# Reading an antibody interface with a DUF7718 protein, swap by swap

The target is a DUF7718 domain-containing protein from unclassified Candidatus Micrarchaeota: MEKKKGKIVVSDGAIIHWEKEFAGRPPKMVGFSVSLVASGLKGGPCVWRADTSHGFAHEHQEWNGLRIPLRGKDYNKLYENCLEKISENHRRYMELFKEKRQEK

The starting binder is an antibody Fv: VH: QVQLVQSGAEVKKPGASVKVSCKAFGYTFTDYLIHWVRQAPGQGLEWVGWINRRLGVTRYAQKFQGRVTMTRDTSISTAYMELSRLRSDDTAVYYCARGQNEENPEILDYWGQGTMVTVSS VL: DIQMTQSPSSVSASVGDRVTIACQASQSEIEILNWYQQRPGKAPQLLIYKASSLASGVPSRFSGSGSGTDFTLTINSLQPEDFATYYCQQSHLNLLTFGGGTKLEIK

Backbone model:
């Protein structure tokens, strides 16, 4: 079991934190976590994430609390799709989260 | 076996633009970042910025904001750096360099041969 | 932006000597410190990464140390091929800064 982690700064105030877990020979991805962190907001909150912590992949939308299953069993492909989703949507996700923070 | 091959030398007039290419060989399209670093004659290394090939996300040194654009064409494993509104002090050798891997993207383990860009009137 | 200060700017030494090059960061938030060697007319090459790890193919006479803001590169038993300029490089939040370089002349 091998774990790797890192971060990608996507823009001023937005950072991806990622983790991957591998097992077997040859190594196969058996888990991952990808979090979009709003480093420009107070507290550096996670505004969106995807992970496999419950045995299958989910997306978490922190602005509305929804947890959405991600279709597919190829974790490498799902991980890459999550990165692409963040690259296309991070500004929108940040705006949705800011709107939630304005609620009482 | 990893190799980065850059486009040839360029001579430009002040106010023009230059676009330098960097093609990857012997290394898969799993490169995490391609960095651009320049060196004026007799001077030190100056980081210009990076592009994430997969995401297309870029970061530039503050000095180059507004004048530099980094792009890629993943189908031919090539990264590009375009510098606009050239000045004589942009005369330098421009290098591309590879980030080592996803975990250590700021370790520049392989470098291109460099592209001399000369800006003169 | 984090500044990197290298010293000395140049040094002249003989084959067999021990040479130490220093690199100082303006802030302790740097996340990584690397060293590069650039021979005249050539592209830079990775020499040491993460302060003290030797890159592939680098002779054991090279070593790096340091933490926080103060880092050193040491060359034991200097060889003729070590004639080059040496650069440190830091990274913080994916922004990179190089030191000004140290030119090593062998004679």
């Amino acid at each position: 079991m091998e774990k790797k982690k890192g971060k990608i700064v996507v823009s001023d105030g937005a950072i991806i934190h990622w983790e991957k877990e591998f097992a077997g020979r040859p190594p196969k991805m058996v888990g991952f976590s990808v979090s979009l962190v709003a480093s420009g907001l107070k507290g550096g909150p996670c505004v969106w994430r995807a992970d496999t912590s419950h045995g299958f992949a989910h997306e978490h939308q922190e602005w509305n609390g929804l947890r959405i299953p991600l279709r597919g069993k190829d974790y490498n492909k799902l991980y890459e799709n999550c990165l692409e989703k963040i690259s296309e949507n991070h500004r929108r996700y940040m705006e949705l989260f800011k709107e939630k923070r304005q609620e009482k | 076996q990893v190799q980065l091959v850059q486009s040839g030398a360029e001579v430009k007039k002040p106010g023009a633009s230059v676009k330098v290419s960097c093609k990857a060989f012997g290394y898969t399209f799993t490169d995490y970042l391609i960095h651009w670093v320049r060196q004026a004659p007799g001077q030190g290394l100056e980081w210009v910025g990076w592009i994430n090939r997969r995401l297309g996300v870029t970061r530039y040194a503050q000095k180059f904001q507004g004048r530099v654009t980094m792009t890629r064409d993943t189908s031919i494993s090539t990264a590009y750096m375009e510098l606009s509104r050239l000045r004589s002090d942009d005369t330098a050798v421009y290098y591309c360099a590879r980030g080592q891997n996803e975990e250590n993207p700021e370790i520049l383990d392989y470098w291109g041969q460099g592209t001399m860009v000369t800006v003169s009137s | 932006d984090i500044q990197m200060t290298q010293s000395p700017s140049s040094v002249s030494a003989s084959v067999g000597d021990r040479v130490t090059i220093a690199c100082q960061a303006s802030q302790s938030e740097i996340e990584i410190l690397n060293w590069y060697q650039q021979r005249p007319g050539k592209a830079p090459q990775l020499l040491i990464y993460k302060a003290s790890s030797l890159a592939s193919g680098v002779p054991s006479r090279f070593s790096g140390s340091g933490s926080g803001t103060d880092f050193t590169l040491t060359i034991n038993s200097l060889q003729p091929e070590d004639f080059a300029t040496y650069y440190c490089q830091q990274s913080h939040l994916n922004l990179l800064t190089f030191g000004g370089g140290t030119k090593l002349e062998i004679k």

The site combines strand residues of the target, including Lys4, Lys7 to Ser11, Trp18 and Lys20, with the loop residue Asp12 and a helical face bearing Glu80, Leu83, Glu84 and Ser87. Binder residues carry H: for the heavy chain or L: for the light chain, and target residues have no prefix. Numbering is sequential along each chain rather than by an antibody scheme.

All structures and outcomes here are computed predictions, not laboratory measurements. Each step is compared with the parent sequence, the best design up to that point.

## Step 1: Two glutamates to tyrosine

What happens with H:Glu102Tyr in CDR-H3 and L:Glu31Tyr in CDR-L1?

Result: The variant is predicted to bind far worse. In the parent sequence, H:Glu102 rests against Trp18 and forms a salt bridge with Lys20, while L:Glu31 pairs with Lys7. The variant cannot be placed reliably. Losing both negative charges is a plausible cause, though their effects cannot be separated.

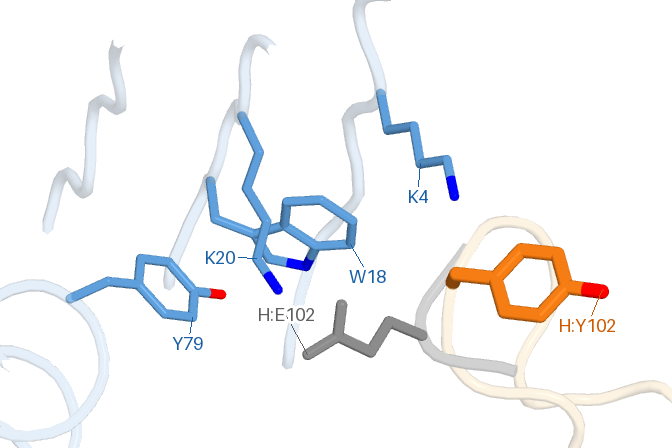
H:Glu102Tyr overlaid on the parent pose near Trp18 and Lys20, with the old side chain gray, the new one orange and target residues blue. The close-ups each come from a single predicted structure, whose polar contacts are dashed; the text goes by what most predictions agree on, which may be fewer bonds.

## Step 2: Phenylalanine and asparagine

How does the binder fare with H:Tyr32Phe in CDR-H1 and H:Arg54Asn in CDR-H2?

Result: It ranks lower. Beforehand, H:Tyr32 lies against Ile8 and H:Arg54 only grazes Glu80. The swaps remove a hydroxyl and a positive charge, but the new arrangement is too uncertain to show which matters.

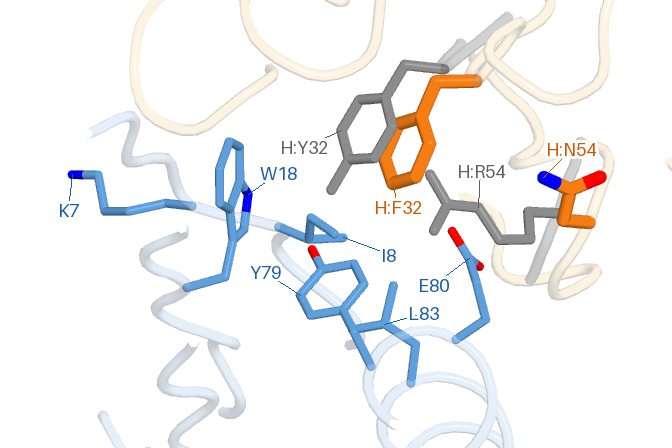
H:Tyr32Phe and H:Arg54Asn, with target residues including Ile8 and Glu80.

## Step 3: Two charges to hydrophobic side chains

What follows from H:Arg59Trp in CDR-H2 together with H:Glu102Ile?

Result: The modelled interaction gets weaker. In the parent sequence, H:Arg59 contacts Val9 and forms a salt bridge with Asp12. Neither replacement is charged, so neither that bridge nor the one to Lys20 can form, which may explain why no dependable binding geometry emerges.

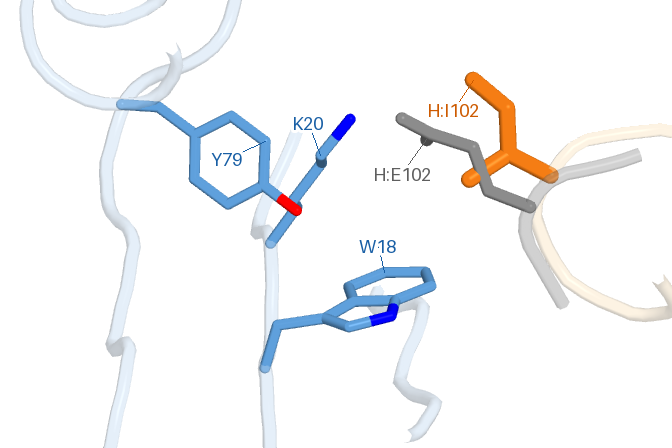
H:Glu102Ile overlaid on the parent pose beside Trp18, Lys20 and Tyr79.

## Step 4: A light-chain pair

How do L:Glu31Asp and, in CDR-L3, L:Asn94Trp affect the design?

Result: It ranks far lower, and its placement is uncertain. L:Asn94 originally sits against Val9 and hydrogen-bonds to its backbone, a fit that bulky tryptophan is unlikely to copy. Aspartate keeps the charge of L:Glu31 but has less reach toward Lys7. Either swap could be responsible.

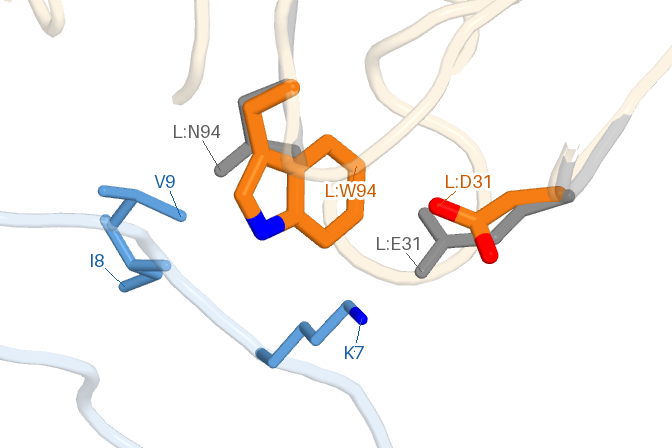
L:Asn94Trp and L:Glu31Asp overlaid on the parent pose near Lys7, Ile8 and Val9.

## Step 5: Arginine to histidine

What does H:Arg59His do alone?

Result: Predicted binding is worse, with no clear pose for the complex. Histidine is shorter than arginine and mostly neutral, so it probably cannot both lie along Val9 and pair with Asp12.

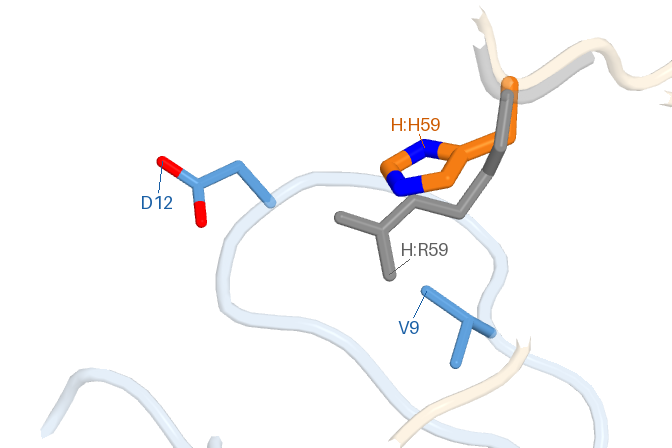
H:Arg59His with the target's Val9 and Asp12.

## Step 6: Arginine to leucine

Where does H:Arg54Leu leave the design?

Result: It ranks below the parent sequence. The arginine's contact with Glu80 is marginal and the variant's contacts are unresolved, so the structures explain little. A purely hydrophobic side chain may be a poor neighbour for this acidic part of the helix.

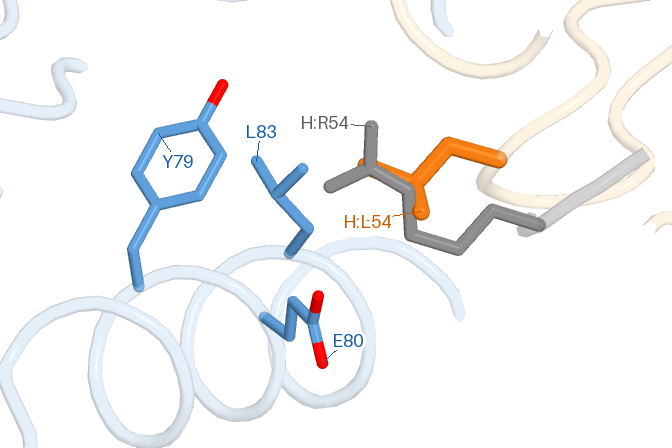
H:Arg54Leu near Tyr79, Glu80 and Leu83.

## Step 7: Asparagine to histidine

What is the effect of H:Asn52His in CDR-H2?

Result: The variant is predicted to bind far better and becomes the parent sequence. Histidine, like the asparagine before it, only brushes Ile8. The gains appear nearby, where H:Arg54 forms a salt bridge with Glu84 and H:Leu55 settles against the same residue. The ring may help position the loop against the helix.

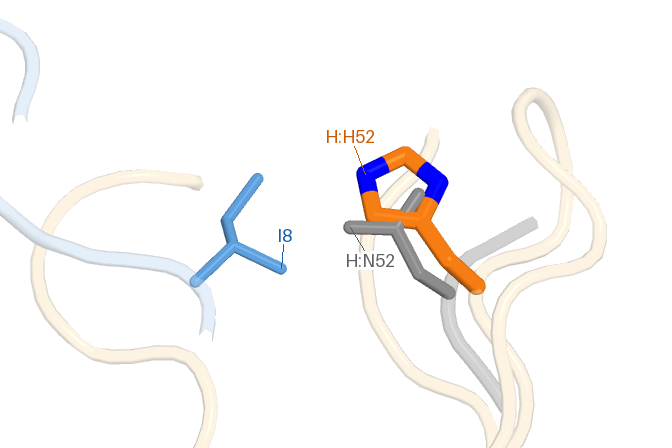
H:Asn52His beside the target's Ile8.

## Step 8: Leucine and a charge reversal

How does the new parent sequence respond to H:Arg59Leu and H:Glu102Arg?

Result: The modelled interaction gets much weaker, and the pose becomes unreliable. Before the swaps, H:Glu102 contacts Trp18, hydrogen-bonds to Tyr79 and pairs with Lys20, although it also lies near the like-charged Glu80. Arginine might suit Glu80 but should repel Lys20. Meanwhile, H:Leu59 has no charge to offer Asp12.

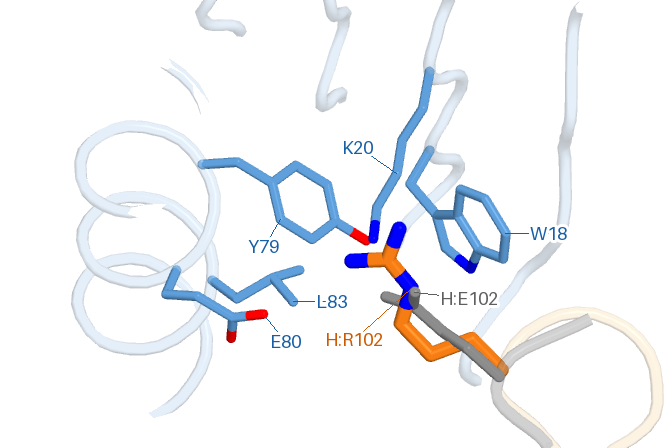
H:Glu102Arg overlaid on the parent pose among Trp18, Lys20, Tyr79 and Glu80.

## Step 9: Methionine and tryptophan

What comes of pairing H:Arg59Met with H:Glu103Trp in CDR-H3?

Result: This pair ranks far lower. Methionine is long and flexible but cannot form the Asp12 salt bridge, and tryptophan may crowd the spot where H:Glu103 meets Lys4 and Trp18. Without a trustworthy structure for the variant, both explanations remain tentative.

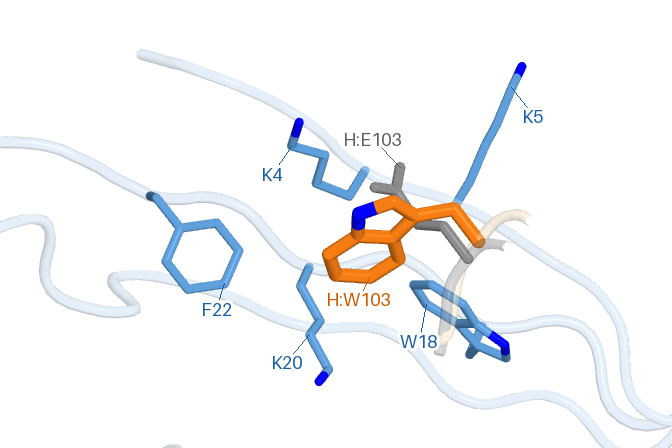
H:Glu103Trp with target residues including Lys4, Trp18 and Phe22.

## Step 10: Asparagine to phenylalanine

How does L:Asn94Phe perform by itself?

Result: It is predicted to bind far worse, and the binder has no well-defined position. Phenylalanine's side chain cannot replace asparagine's hydrogen bond to the Val9 backbone. Together with step 4, this suggests a preference for a small polar group over a large ring.

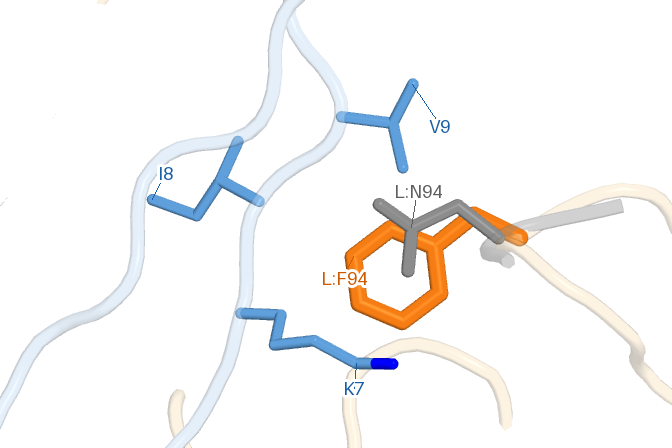
L:Asn94Phe beside Lys7, Ile8 and Val9.

## Step 11: Tyrosine and asparagine

What happens when H:Leu33Tyr in CDR-H1 accompanies H:Arg54Asn?

Result: The modelled interaction gets stronger, and both swaps are carried forward. H:Tyr33 lightly touches Ile8, whereas leucine makes no consistent target contact. H:Asn54 gives up arginine's salt bridges to Glu80 and Glu84 and only skims Glu80. Nearby, H:His52 now presses against Ile8, and H:Arg53 pairs with Glu80 while approaching the like-charged Lys20.

H:Arg54Asn also belongs to the lower-ranked pair in step 2, a reminder that a pair's outcome is no verdict on either member.

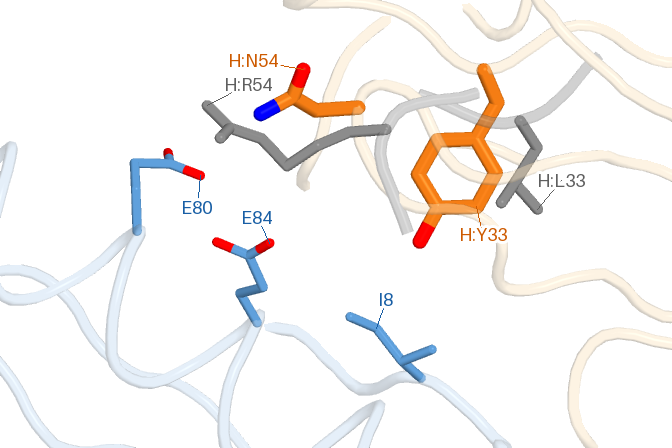
H:Arg54Asn and H:Leu33Tyr with Ile8, Glu80 and Glu84.

## Step 12: One side chain larger, one smaller

What do H:Asn54Tyr and H:Glu102Asp do together?

Result: The design ranks lower. H:Tyr54 makes fuller contact with Glu80, but the salt bridge from H:Arg53 to that residue disappears. H:Asp102 retains the Trp18 contact and the Lys20 bridge yet loses the hydrogen bond to Tyr79, perhaps because it is shorter. Either swap may contribute.

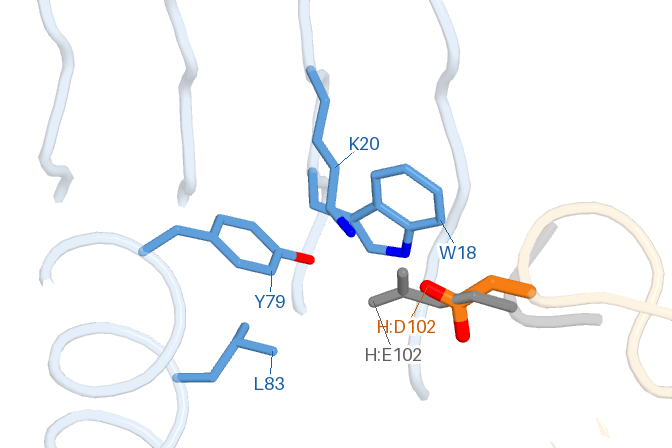
H:Glu102Asp near Trp18, Lys20 and Tyr79.

## Step 13: Both third loops

How do H:Glu103Tyr and, in CDR-L3, L:Leu93Met compare with the parent sequence?

Result: Binding is predicted to be worse. H:Tyr103 meets Lys4 and Trp18 as glutamate does, and L:Met93 turns faint contacts with Lys7, Val9 and Ile15 into closer packing. These contacts do not explain the decline, though removing a negative charge near the target's lysines could play a part.

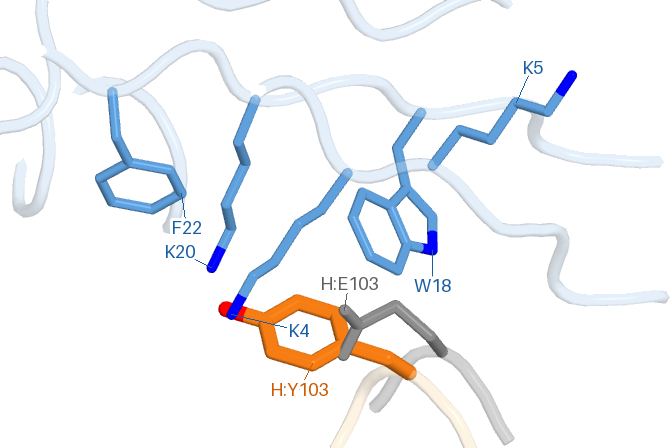
H:Glu103Tyr among Lys4, Lys5, Trp18 and Lys20.

## Step 14: Branched side chains in CDR-H2

What is the outcome of H:Arg53Ile with H:Val57Leu?

Result: The variant ranks higher and becomes the parent sequence. H:Ile53 has no lasting target contact, so both the Glu80 bridge and the like-charge encounter with Lys20 vanish. H:Leu57 fits against Val10 and Ser87, which valine only grazes. H:Leu55 exchanges its Glu84 contact for Ser87, H:Arg59 adds Val10 and Ser11, and H:Glu102 loses its hydrogen bond to Tyr79.

Closer packing and reduced repulsion may both help. The Glu80 bridge and Tyr79 bond, also lost in step 12, appear dispensable here.

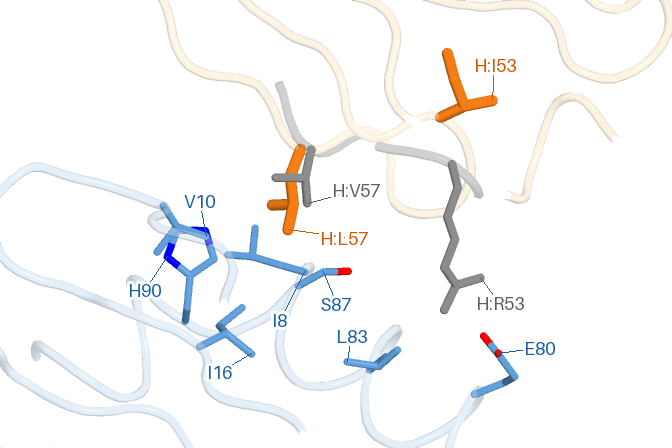
H:Val57Leu and H:Arg53Ile with target residues including Val10, Glu80 and Ser87.

## Step 15: Arginine and valine

What changes with H:Glu102Arg and L:Leu93Val?

Result: Predicted binding is far worse, and the complex cannot be modelled with confidence. In the parent sequence, H:Glu102 pairs with Lys20 and L:Leu93 leans on Val9. As in step 8, the charge reversal is a likely contributor, but the shorter valine may also give up packing.

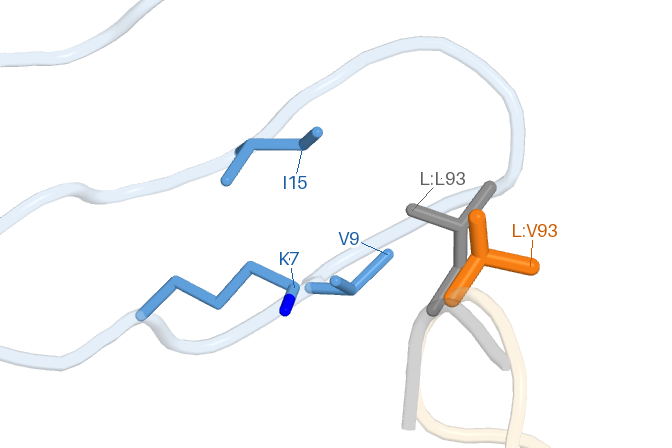
L:Leu93Val overlaid on the parent pose near Lys7, Val9 and Ile15.

## Step 16: Arginine and alanine

How does the design fare with H:Tyr33Arg and H:His52Ala?

Result: The modelled interaction is much weaker. H:Arg33 brushes Lys7 and Ile8 as tyrosine does, but brings a positive charge near the lysine. H:Ala52 loses histidine's contact with Ile8. Further along the loop, H:Leu55 loses Ser87, and H:Arg59 loses Val10 and Ser11. This fits the idea that histidine positions CDR-H2, although the step does not isolate it.

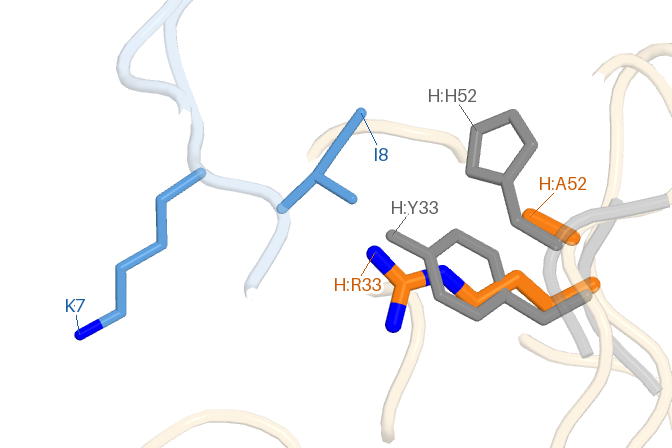
H:Tyr33Arg and H:His52Ala beside Lys7 and Ile8.

## The final design and the target's preferences

The best design is the one from step 14: VH: QVQLVQSGAEVKKPGASVKVSCKAFGYTFTDYYIHWVRQAPGQGLEWVGWIHINLGLTRYAQKFQGRVTMTRDTSISTAYMELSRLRSDDTAVYYCARGQNEENPEILDYWGQGTMVTVSS VL: DIQMTQSPSSVSASVGDRVTIACQASQSEIEILNWYQQRPGKAPQLLIYKASSLASGVPSRFSGSGSGTDFTLTINSLQPEDFATYYCQQSHLNLLTFGGGTKLEIK

It carries H:Leu33Tyr, H:Asn52His, H:Arg53Ile, H:Arg54Asn and H:Val57Leu. It ranks far higher than the start, and its interface is predicted with confidence.

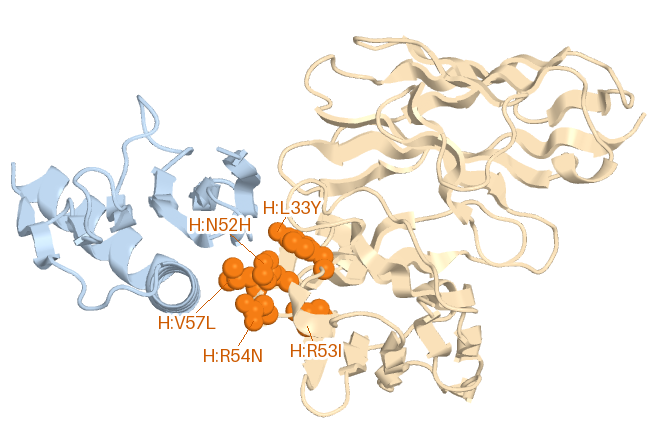
The whole final complex, with the target pale blue, the binder pale orange and side chains that differ from the start as orange spheres.

The predictions favor a CDR-H2 that spans the target's strand and helix. The rings of H:Trp50 and H:His52 cover Ile8, H:Leu55 meets Leu83 and Ser87, H:Leu57 meets Val10 and Ser87, and the polar H:Asn54 hydrogen-bonds to Glu80. Among the retained swaps, only H:Asn52His shows a predicted benefit on its own.

Around this patch, they favor complementary charges: H:Arg59 for Asp12, H:Glu102 for Lys20 and L:Glu31 for Lys7, with H:Glu103 lying against Lys4 and Trp18. At Val9, they favor hydrophobic packing from L:Leu93 and a small hydrogen-bonding side chain, L:Asn94, for the backbone.

Single swaps argue against histidine in place of H:Arg59, leucine at H:54 and phenylalanine at L:94. Paired swaps suggest, less directly, avoiding changes that neutralize, reverse or shorten the interface glutamates. Added hydrophobic bulk fares best in these predictions when those charge pairs and the backbone hydrogen bond stay in place.